The target is a recombinase-like domain-containing protein from Alphaproteobacteria, and the sequence shown may be just one domain of it. Its binding site is a largely helical surface with adjoining loops, where nonpolar side chains lie among charged and polar ones. The binder is a nanobody of 120 residues.

Target sequence: MTHPLAGIDYPRQCRDWEETPYTKALGDALESLFDRSVHDLDGIVAGLNEAGVTPPDGGRWTAETFQAEMARLGA

Starting nanobody: QVQLQESGGGLVQAGGSLRLSCAASGSDISHYILGWYRQAPGKQRELVAHSPNDHMTIYADSVKGRFTISRDNAKNTVYLQMNSLKPEDTAVYYCNAIDLLVSGGNSDYWGQGTQVTVSS

Modelled complex:
């Protein structure tokens, strides 16, 4: 039996996380940026906007919305 | 500022496994994009894996299905589990952290690297 404090994903956590077309597109865009050595927040934000990957609320990424989205997706 | 220290590298036969660790100090890794890069002699440093948050993972095509990045925020450590190693995986492996709380300044941090050598 797996104890919740064992540091391993348990069924509730796995059930609550699911890759979507949005997270796939975001991940692909981030991979491209990292592959080109874009390693600063402002550069990431600019690169996502240039690639046309939009935040969930629409519009354009900002440093603040990207920070919030990374926190949201990791919750 | 975060300081990164890699460990776990070494010599292993093809088909073997290694687990790399990157211990972070000076800052909590929970607000960083964490990653692993590698550089073989005579080649450019290349992306291996990234973890932009606790759930997303990003892998280079050459390691998908064989390598797994993970993080343990309680131990302030990021890991790279490397399975089914090939001689082509021979490189110095570097831990990388990008501070999500910093805009307009230095937010990019690197460890000193750990050597992985895969013999045929």
């Amino acid at each position: 039996m797996t104890h919740p404090l064992a540091g391993i994903d348990y069924p509730r956590q796995c059930r609550d996380w699911e890759e979507t077309p949005y997270t796939k597109a975001l991940g692909d865009a981030l991979e491209s940026l990292f592959d080109r050595s874009v390693h600063d927040l402002d550069g990431i934000v600019a690169g996502l906007n240039e690639a046309g990957v939009t935040p969930p609320d629409g519009g354009r990424w900002t440093a603040e919305t990207f920070q919030a989205e990374m926190a949201r997706l990791g919750a | 500022q975060v300081q990164l220290q890699e460990s776990g590298g070494g010599l292993v036969q093809a088909g073997g496994s290694l687990r790399l660790s990157c211990a972070a100090s000076g800052s909590d890794i929970s607000h960083y994009i964490l990653g692993w890069y590698r550089q073989a002699p005579g080649k450019q440093r290349e992306l291996v894996a990234h973890s932009p948050n606790d759930h997303m993972t990003i892998y280079a095509d050459s390691v998908k299905g064989r390598f797994t990045i993970s993080r343990d925020n309680a131990k302030n450590t990021v890991y790279l589990q490397m399975n089914s190693l090939k001689p082509e995986d021979t490189a110095v492996y570097y831990c990388n952290a990008i501070d999500l709380l910093v805009s307009g300044g230095n937010s990019d941090y690197w460890g000193q690297g750990t050597q992985v050598t895969v013999s045929s």

All structures and binding outcomes here come from a prediction model, not from measurement. Residues are numbered sequentially along each chain, without an antibody numbering scheme. Mutations are always in the binder, and each design is compared with its parent, the best design so far.

At the start, the binder's CDR2 loop lies across target W17, L30 and G74, while CDR3 reaches target H39, D42 and F66.

## Design 1

What does M56L+V102F do to the starting nanobody?

It comes out behind in the prediction. In CDR2, M56 rests against target W17 and L26, whereas the branched leucine only grazes them, which may explain the loss. Position 102 in CDR3 hardly reaches target L41 with either side chain.

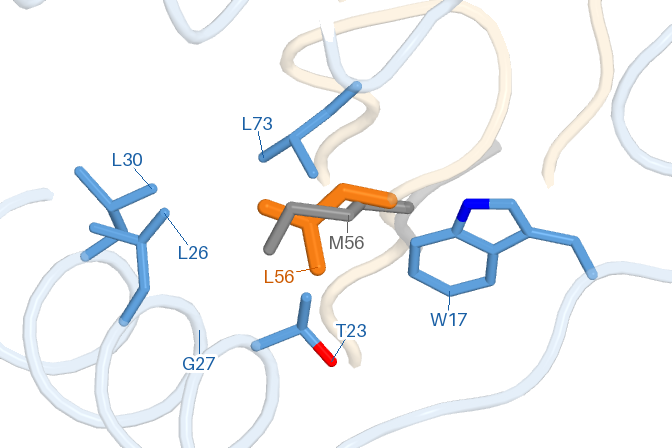
M56L beside target W17, T23, L26 and L30, with the old side chain gray, the new one orange and target residues blue. Only one of the repeated predictions is pictured each time, with dashes for its possible hydrogen bonds; the discussion ignores those that don't recur across predictions.

## Design 2

How does M56W+I98W fare?

The calculation strongly disfavors it. W56 adds contacts with target G27, L30, M70 and L73, and W98 in CDR3 extends from target H39 to D40, L41 and I44. Binder I33, however, loses target F66. The two large rings may displace the packing around them.

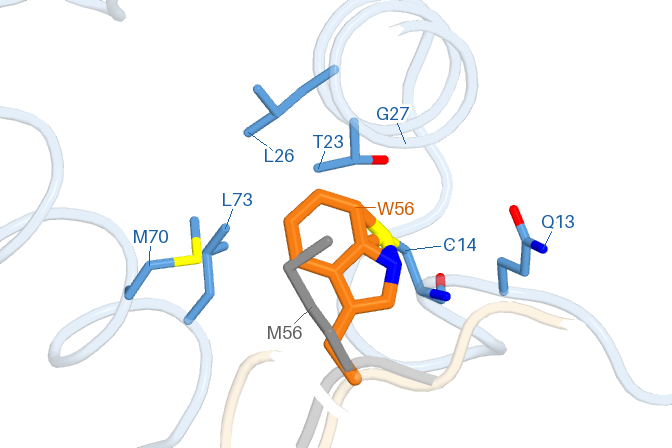
M56W near target T23, L26, M70 and L73, with the old binder laid onto the new pose.

## Design 3

Where does M56F+S103T land?

It is inferior by the score. F56 trades target W17 for G27, L30 and L73. In CDR3, S103 hydrogen-bonds to target D42, while threonine leans on L41 instead. Either change could contribute.

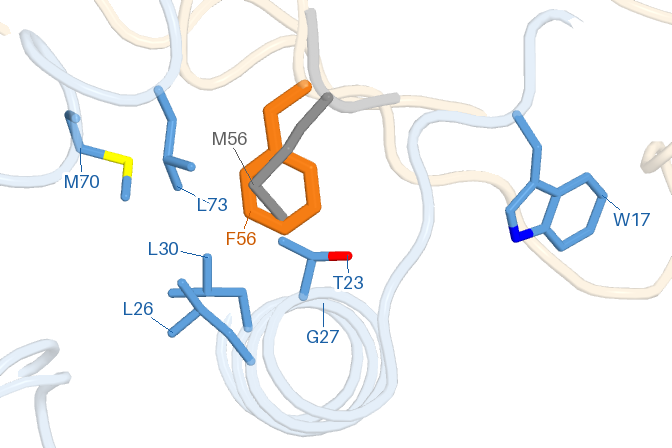
M56F among target W17, L26, G27, L30 and L73.

## Design 4

What happens with M56F alone?

It comes out far behind in the prediction, so this mutation needs no partner to do harm. The ring keeps target W17 and L26 and adds G27, L30 and L73, while binder P52 and D54 lose contacts. Flexible methionine probably fits here better than a rigid ring. The contacts do not explain why the loss is smaller with S103T present.

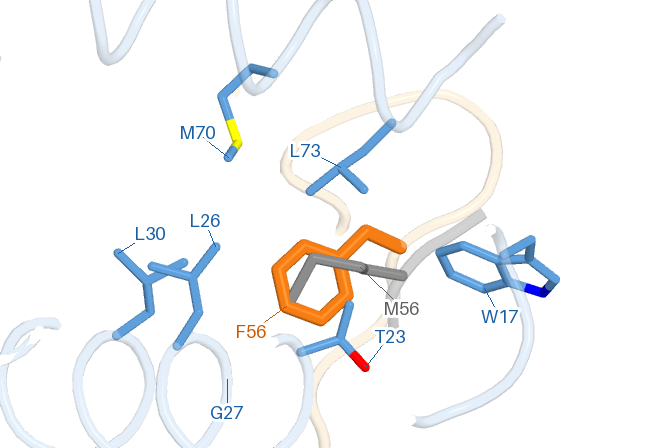
M56F on its own, with target W17, L26, G27, L30 and L73.

## Design 5

How does D54S+S103T compare with the parent?

The two are about level by the score. In CDR2, serine touches target G74 just as aspartate does. T103 shifts to target L41, and both binder 103 and G104 lose their hydrogen bonds to target D42. Those bonds seem dispensable, unless D54S compensates.

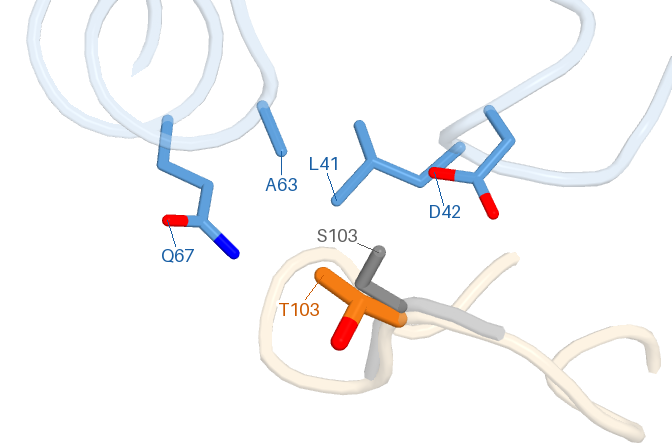
S103T near target L41, D42, A63 and Q67.

## Design 6

What is the effect of N53Y+I58M, both in CDR2?

This pair is far inferior by the score. Y53 adds target M70 to its contacts with L73 and G74. But where I58 covers target G27, L30, E31 and F34, methionine reaches only G27, and binder M56 loses target W17 and L26. The thinner packing is a plausible cause, though either mutation could be responsible.

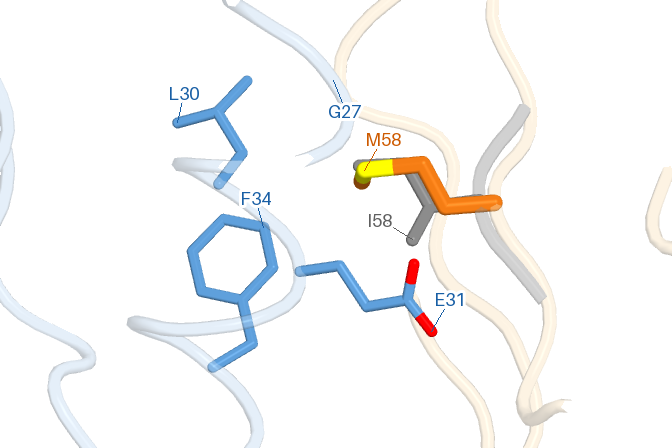
I58M against target G27, L30, E31 and F34.

## Design 7

What does H55L do in CDR2?

It comes out ahead in the prediction and becomes the parent. Leucine keeps target W17 and G74, gives up Q13 and a hydrogen bond to the A75 backbone, and gains R12 and D16. Binder S51 and the M56 backbone now hydrogen-bond to target Q13, and binder D61 no longer sits near the like-charged target E31. Removing the histidine ring may let the loop settle more comfortably.

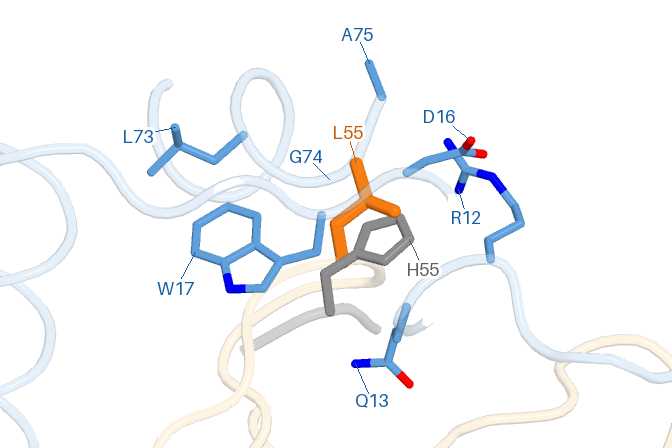
H55L among target R12, Q13, D16, W17 and G74.

## Design 8

How does N53S+M56F fare on this parent?

It is heavily disfavored by the calculation. S53 hydrogen-bonds to the target G74 backbone but loses asparagine's packing against M70 and L73. F56 spreads toward target L30 and M70, while the hydrogen bonds from binder 51 and 56 to target Q13 disappear. This agrees with M56F alone, leaving the part played by N53S uncertain.

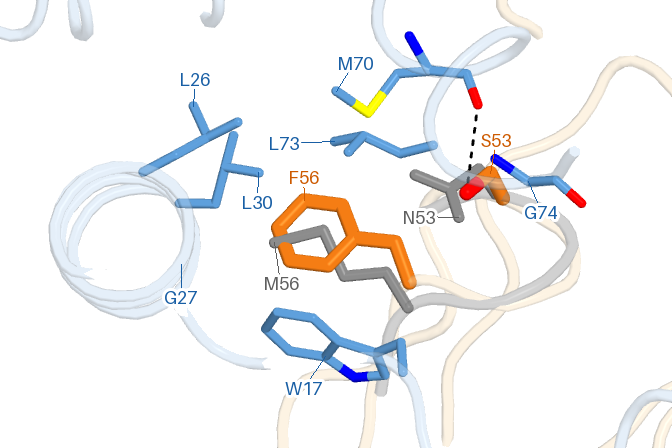
M56F and N53S near target W17, L26, L30, M70, L73 and G74.

## Design 9

What follows from L55N+T57V?

The prediction is essentially a tie, and the parent stays. N55 keeps target W17 and G74 and replaces the R12 and D16 contacts with hydrogen bonds to the L73 and A75 backbone. Nearby in CDR2, position 57 moves from target Q13 to C14. Polar bonds may be making up for lost packing.

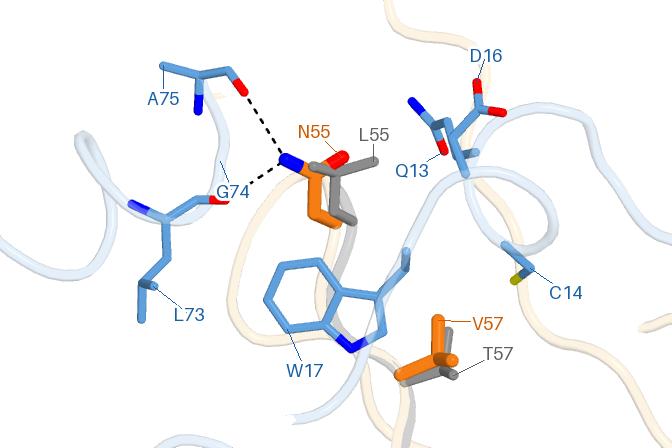
L55N and T57V near target Q13, C14, W17, L73 and A75.

## Design 10

Where does S103H+D108L, both in CDR3, stand?

It falls behind in the prediction. H103 preserves the hydrogen bond to target D42 and adds L41 and A63, and L108 touches target H39 but cannot form aspartate's hydrogen bond. Framework L47 also loses target E31 and F34. The contacts do not show which mutation is costly.

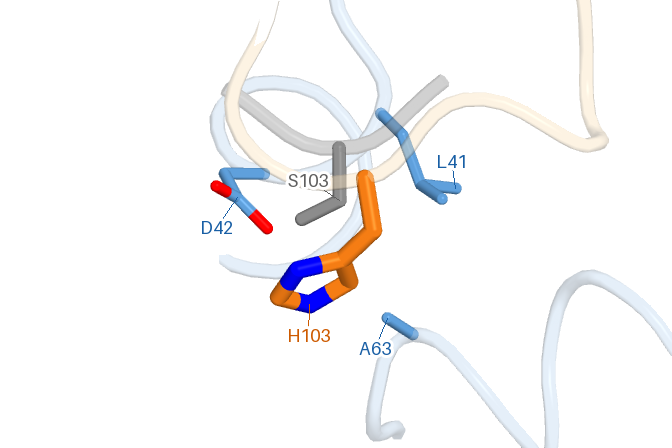
S103H beside target L41, D42 and A63.

## Design 11

How is S103L+G104A judged?

The calculation disfavors it. L103 lies against target L41, A104 makes no stable contact, and both hydrogen bonds to target D42 vanish. Design 5 loses those bonds without penalty, so the cause may instead be leucine's bulk or the loss of glycine's backbone freedom.

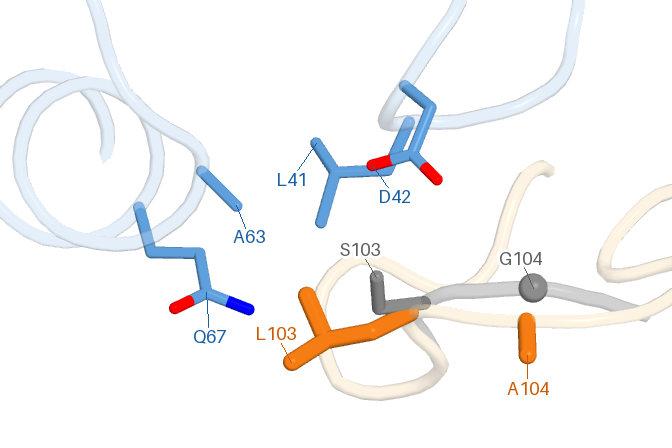
S103L and G104A near target L41, D42, A63 and Q67.

## Design 12

What does I58F+Y59L do in CDR2?

It is superior by the score, and both mutations are carried forward. F58 stays over target G27 and exchanges E31 for W17. Glycine leaves room on a helix for a flat ring, and tryptophan offers an aromatic partner. Binder H50 also gains a hydrogen bond to the target G27 backbone. Position 59 only brushes target E31 before and after, so the ring is the likelier contributor, though it is not tested alone.

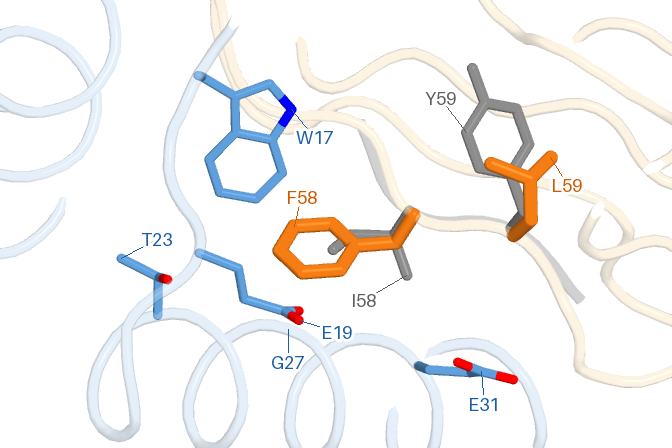
I58F and Y59L near target W17, G27 and E31.

## Design 13

What difference does D108E make?

The calculation has no real preference, so the mutation is dropped. Both acidic side chains rest against target H39. Binder I98 and L100 gain contacts while H50 and P52 lose some, with no evident net benefit.

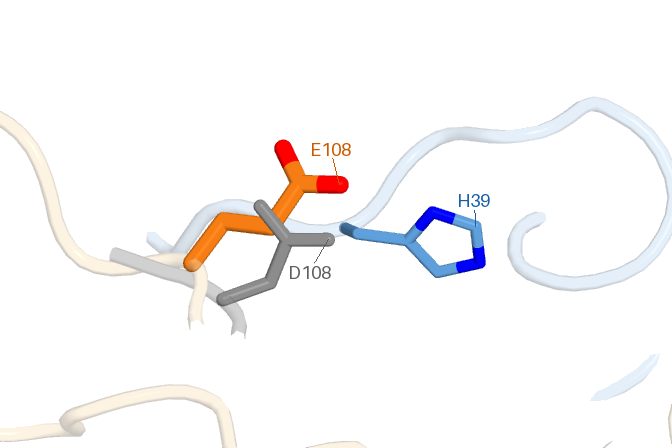
D108E beside target H39.

## Design 14

How does F58L+S103D turn out?

It is far inferior by the score, and the model cannot place the binder reliably. Leucine removes the ring that meets target W17 and G27, and aspartate brings a negative charge to a position that hydrogen-bonds to the acidic target D42. Both are plausible causes, but the new contacts are unknown.

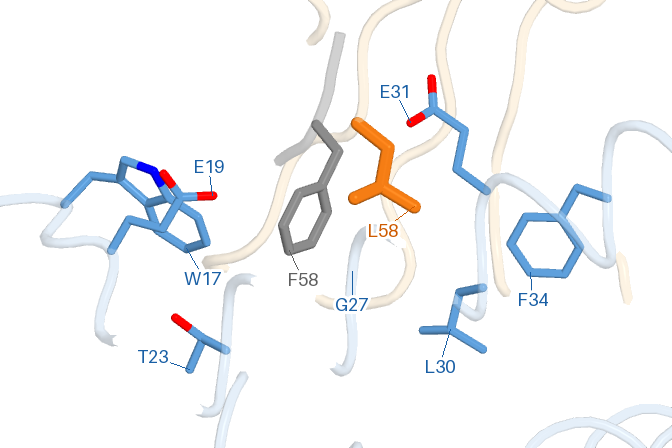
F58L with target W17, T23, G27 and E31.

## Design 15

What about N53G+S107A?

It trails far behind in the prediction, with no dependable binding geometry. The parent's N53 touches target M70 and G74 and hydrogen-bonds to the M70 backbone, whereas S107 in CDR3 only skims target H39, D40 and L41. Losing the asparagine side chain is therefore the stronger suspect.

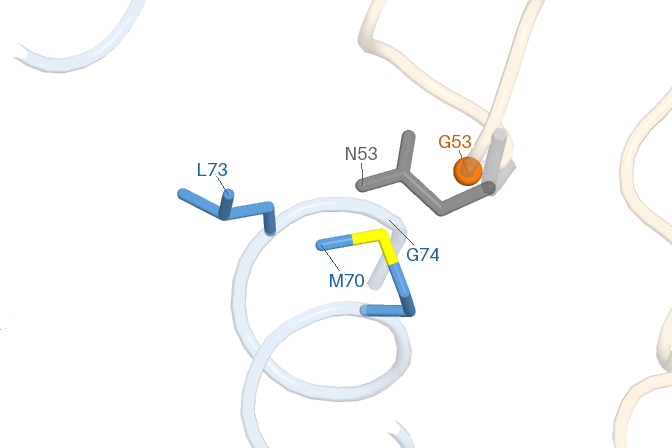
N53G near target M70, L73 and G74.

## Design 16

What results from F58Y+D108G?

The calculation favors it, making it the new parent. Y58 retains target W17 and G27, and its hydroxyl allows a hydrogen bond to the T23 backbone. G108 nearly lets go of target H39, while binder I98 gains target D40, and L100 and L101 gain Q67. The extra hydrogen bond or a more flexible CDR3 could explain the improvement.

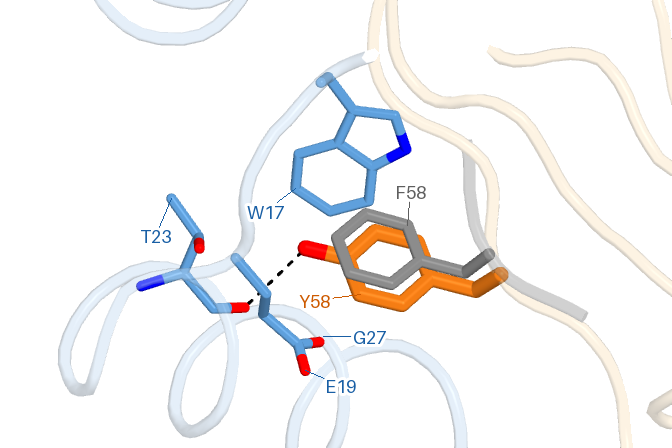
F58Y among target W17, E19, T23 and G27.

## Design 17

How does L55I compare?

It comes out about even in the prediction, and leucine stays. Isoleucine holds target W17 and G74 but loses R15. The first two appear to matter more, as every residue tried at 55 touches them.

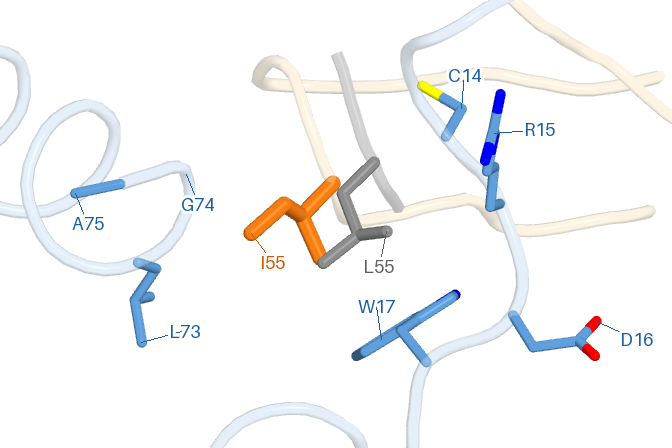
L55I near target R15, W17 and G74.

## Design 18

What does N53H+I98F do?

It is strongly disfavored by the calculation, and its placement on the target is uncertain. In the parent, N53 bonds to the target M70 backbone, and I98 fits among target F34, H39, D40 and I44. Rings may crowd either spot, but no reliable contacts are available to show it.

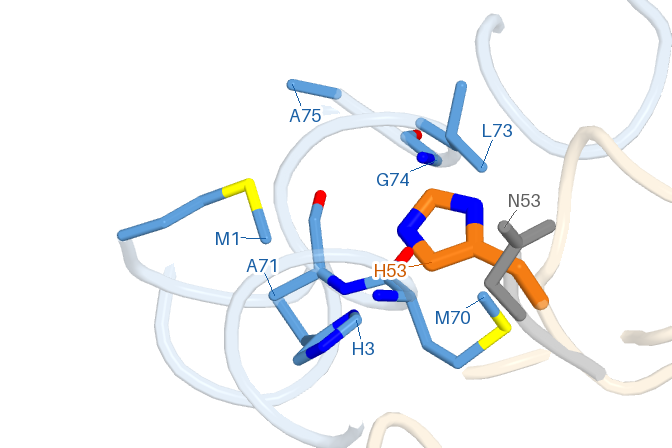
N53H near target M70, L73 and G74, with the variant laid onto the earlier design's pose.

## What the target wants

The best is design 16, which differs from the start by H55L+I58Y+Y59L+D108G. It is far superior by the score, and its interface is predicted with confidence.

Final nanobody: QVQLQESGGGLVQAGGSLRLSCAASGSDISHYILGWYRQAPGKQRELVAHSPNDLMTYLADSVKGRFTISRDNAKNTVYLQMNSLKPEDTAVYYCNAIDLLVSGGNSGYWGQGTQVTVSS

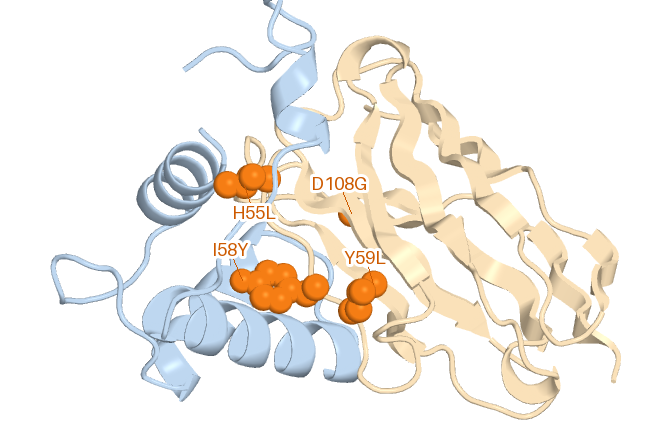
The final complex, with the target pale blue, the binder pale orange and side chains that differ from the start as orange spheres.

In CDR2, the predictions favor an aromatic ring at 58 against target W17 and G27, with tyrosine also bonding to the T23 backbone. They favor leucine over histidine at 55, beside target W17 and G74, with isoleucine and possibly asparagine as alternatives. They also favor keeping flexible M56 against target W17, and N53 at the target M70 backbone, although 53 is never changed alone.

The rest of the modelled interface is largely nonpolar. Binder I33 covers target F34 and F66, L100 meets target F66 and M70, and Y37, I98 and W110 surround target H39. Of these, only I98 is varied. Small residues seem to suit binder 103 and 104 near target D42, and 108 needs no acidic side chain.

The predictions argue against rings at 56 and, less certainly because the mutations are paired, against replacing N53, putting rings at 98, or placing bulk or negative charge at 103. On this surface, a side chain that touches more target residues is not necessarily predicted to bind better.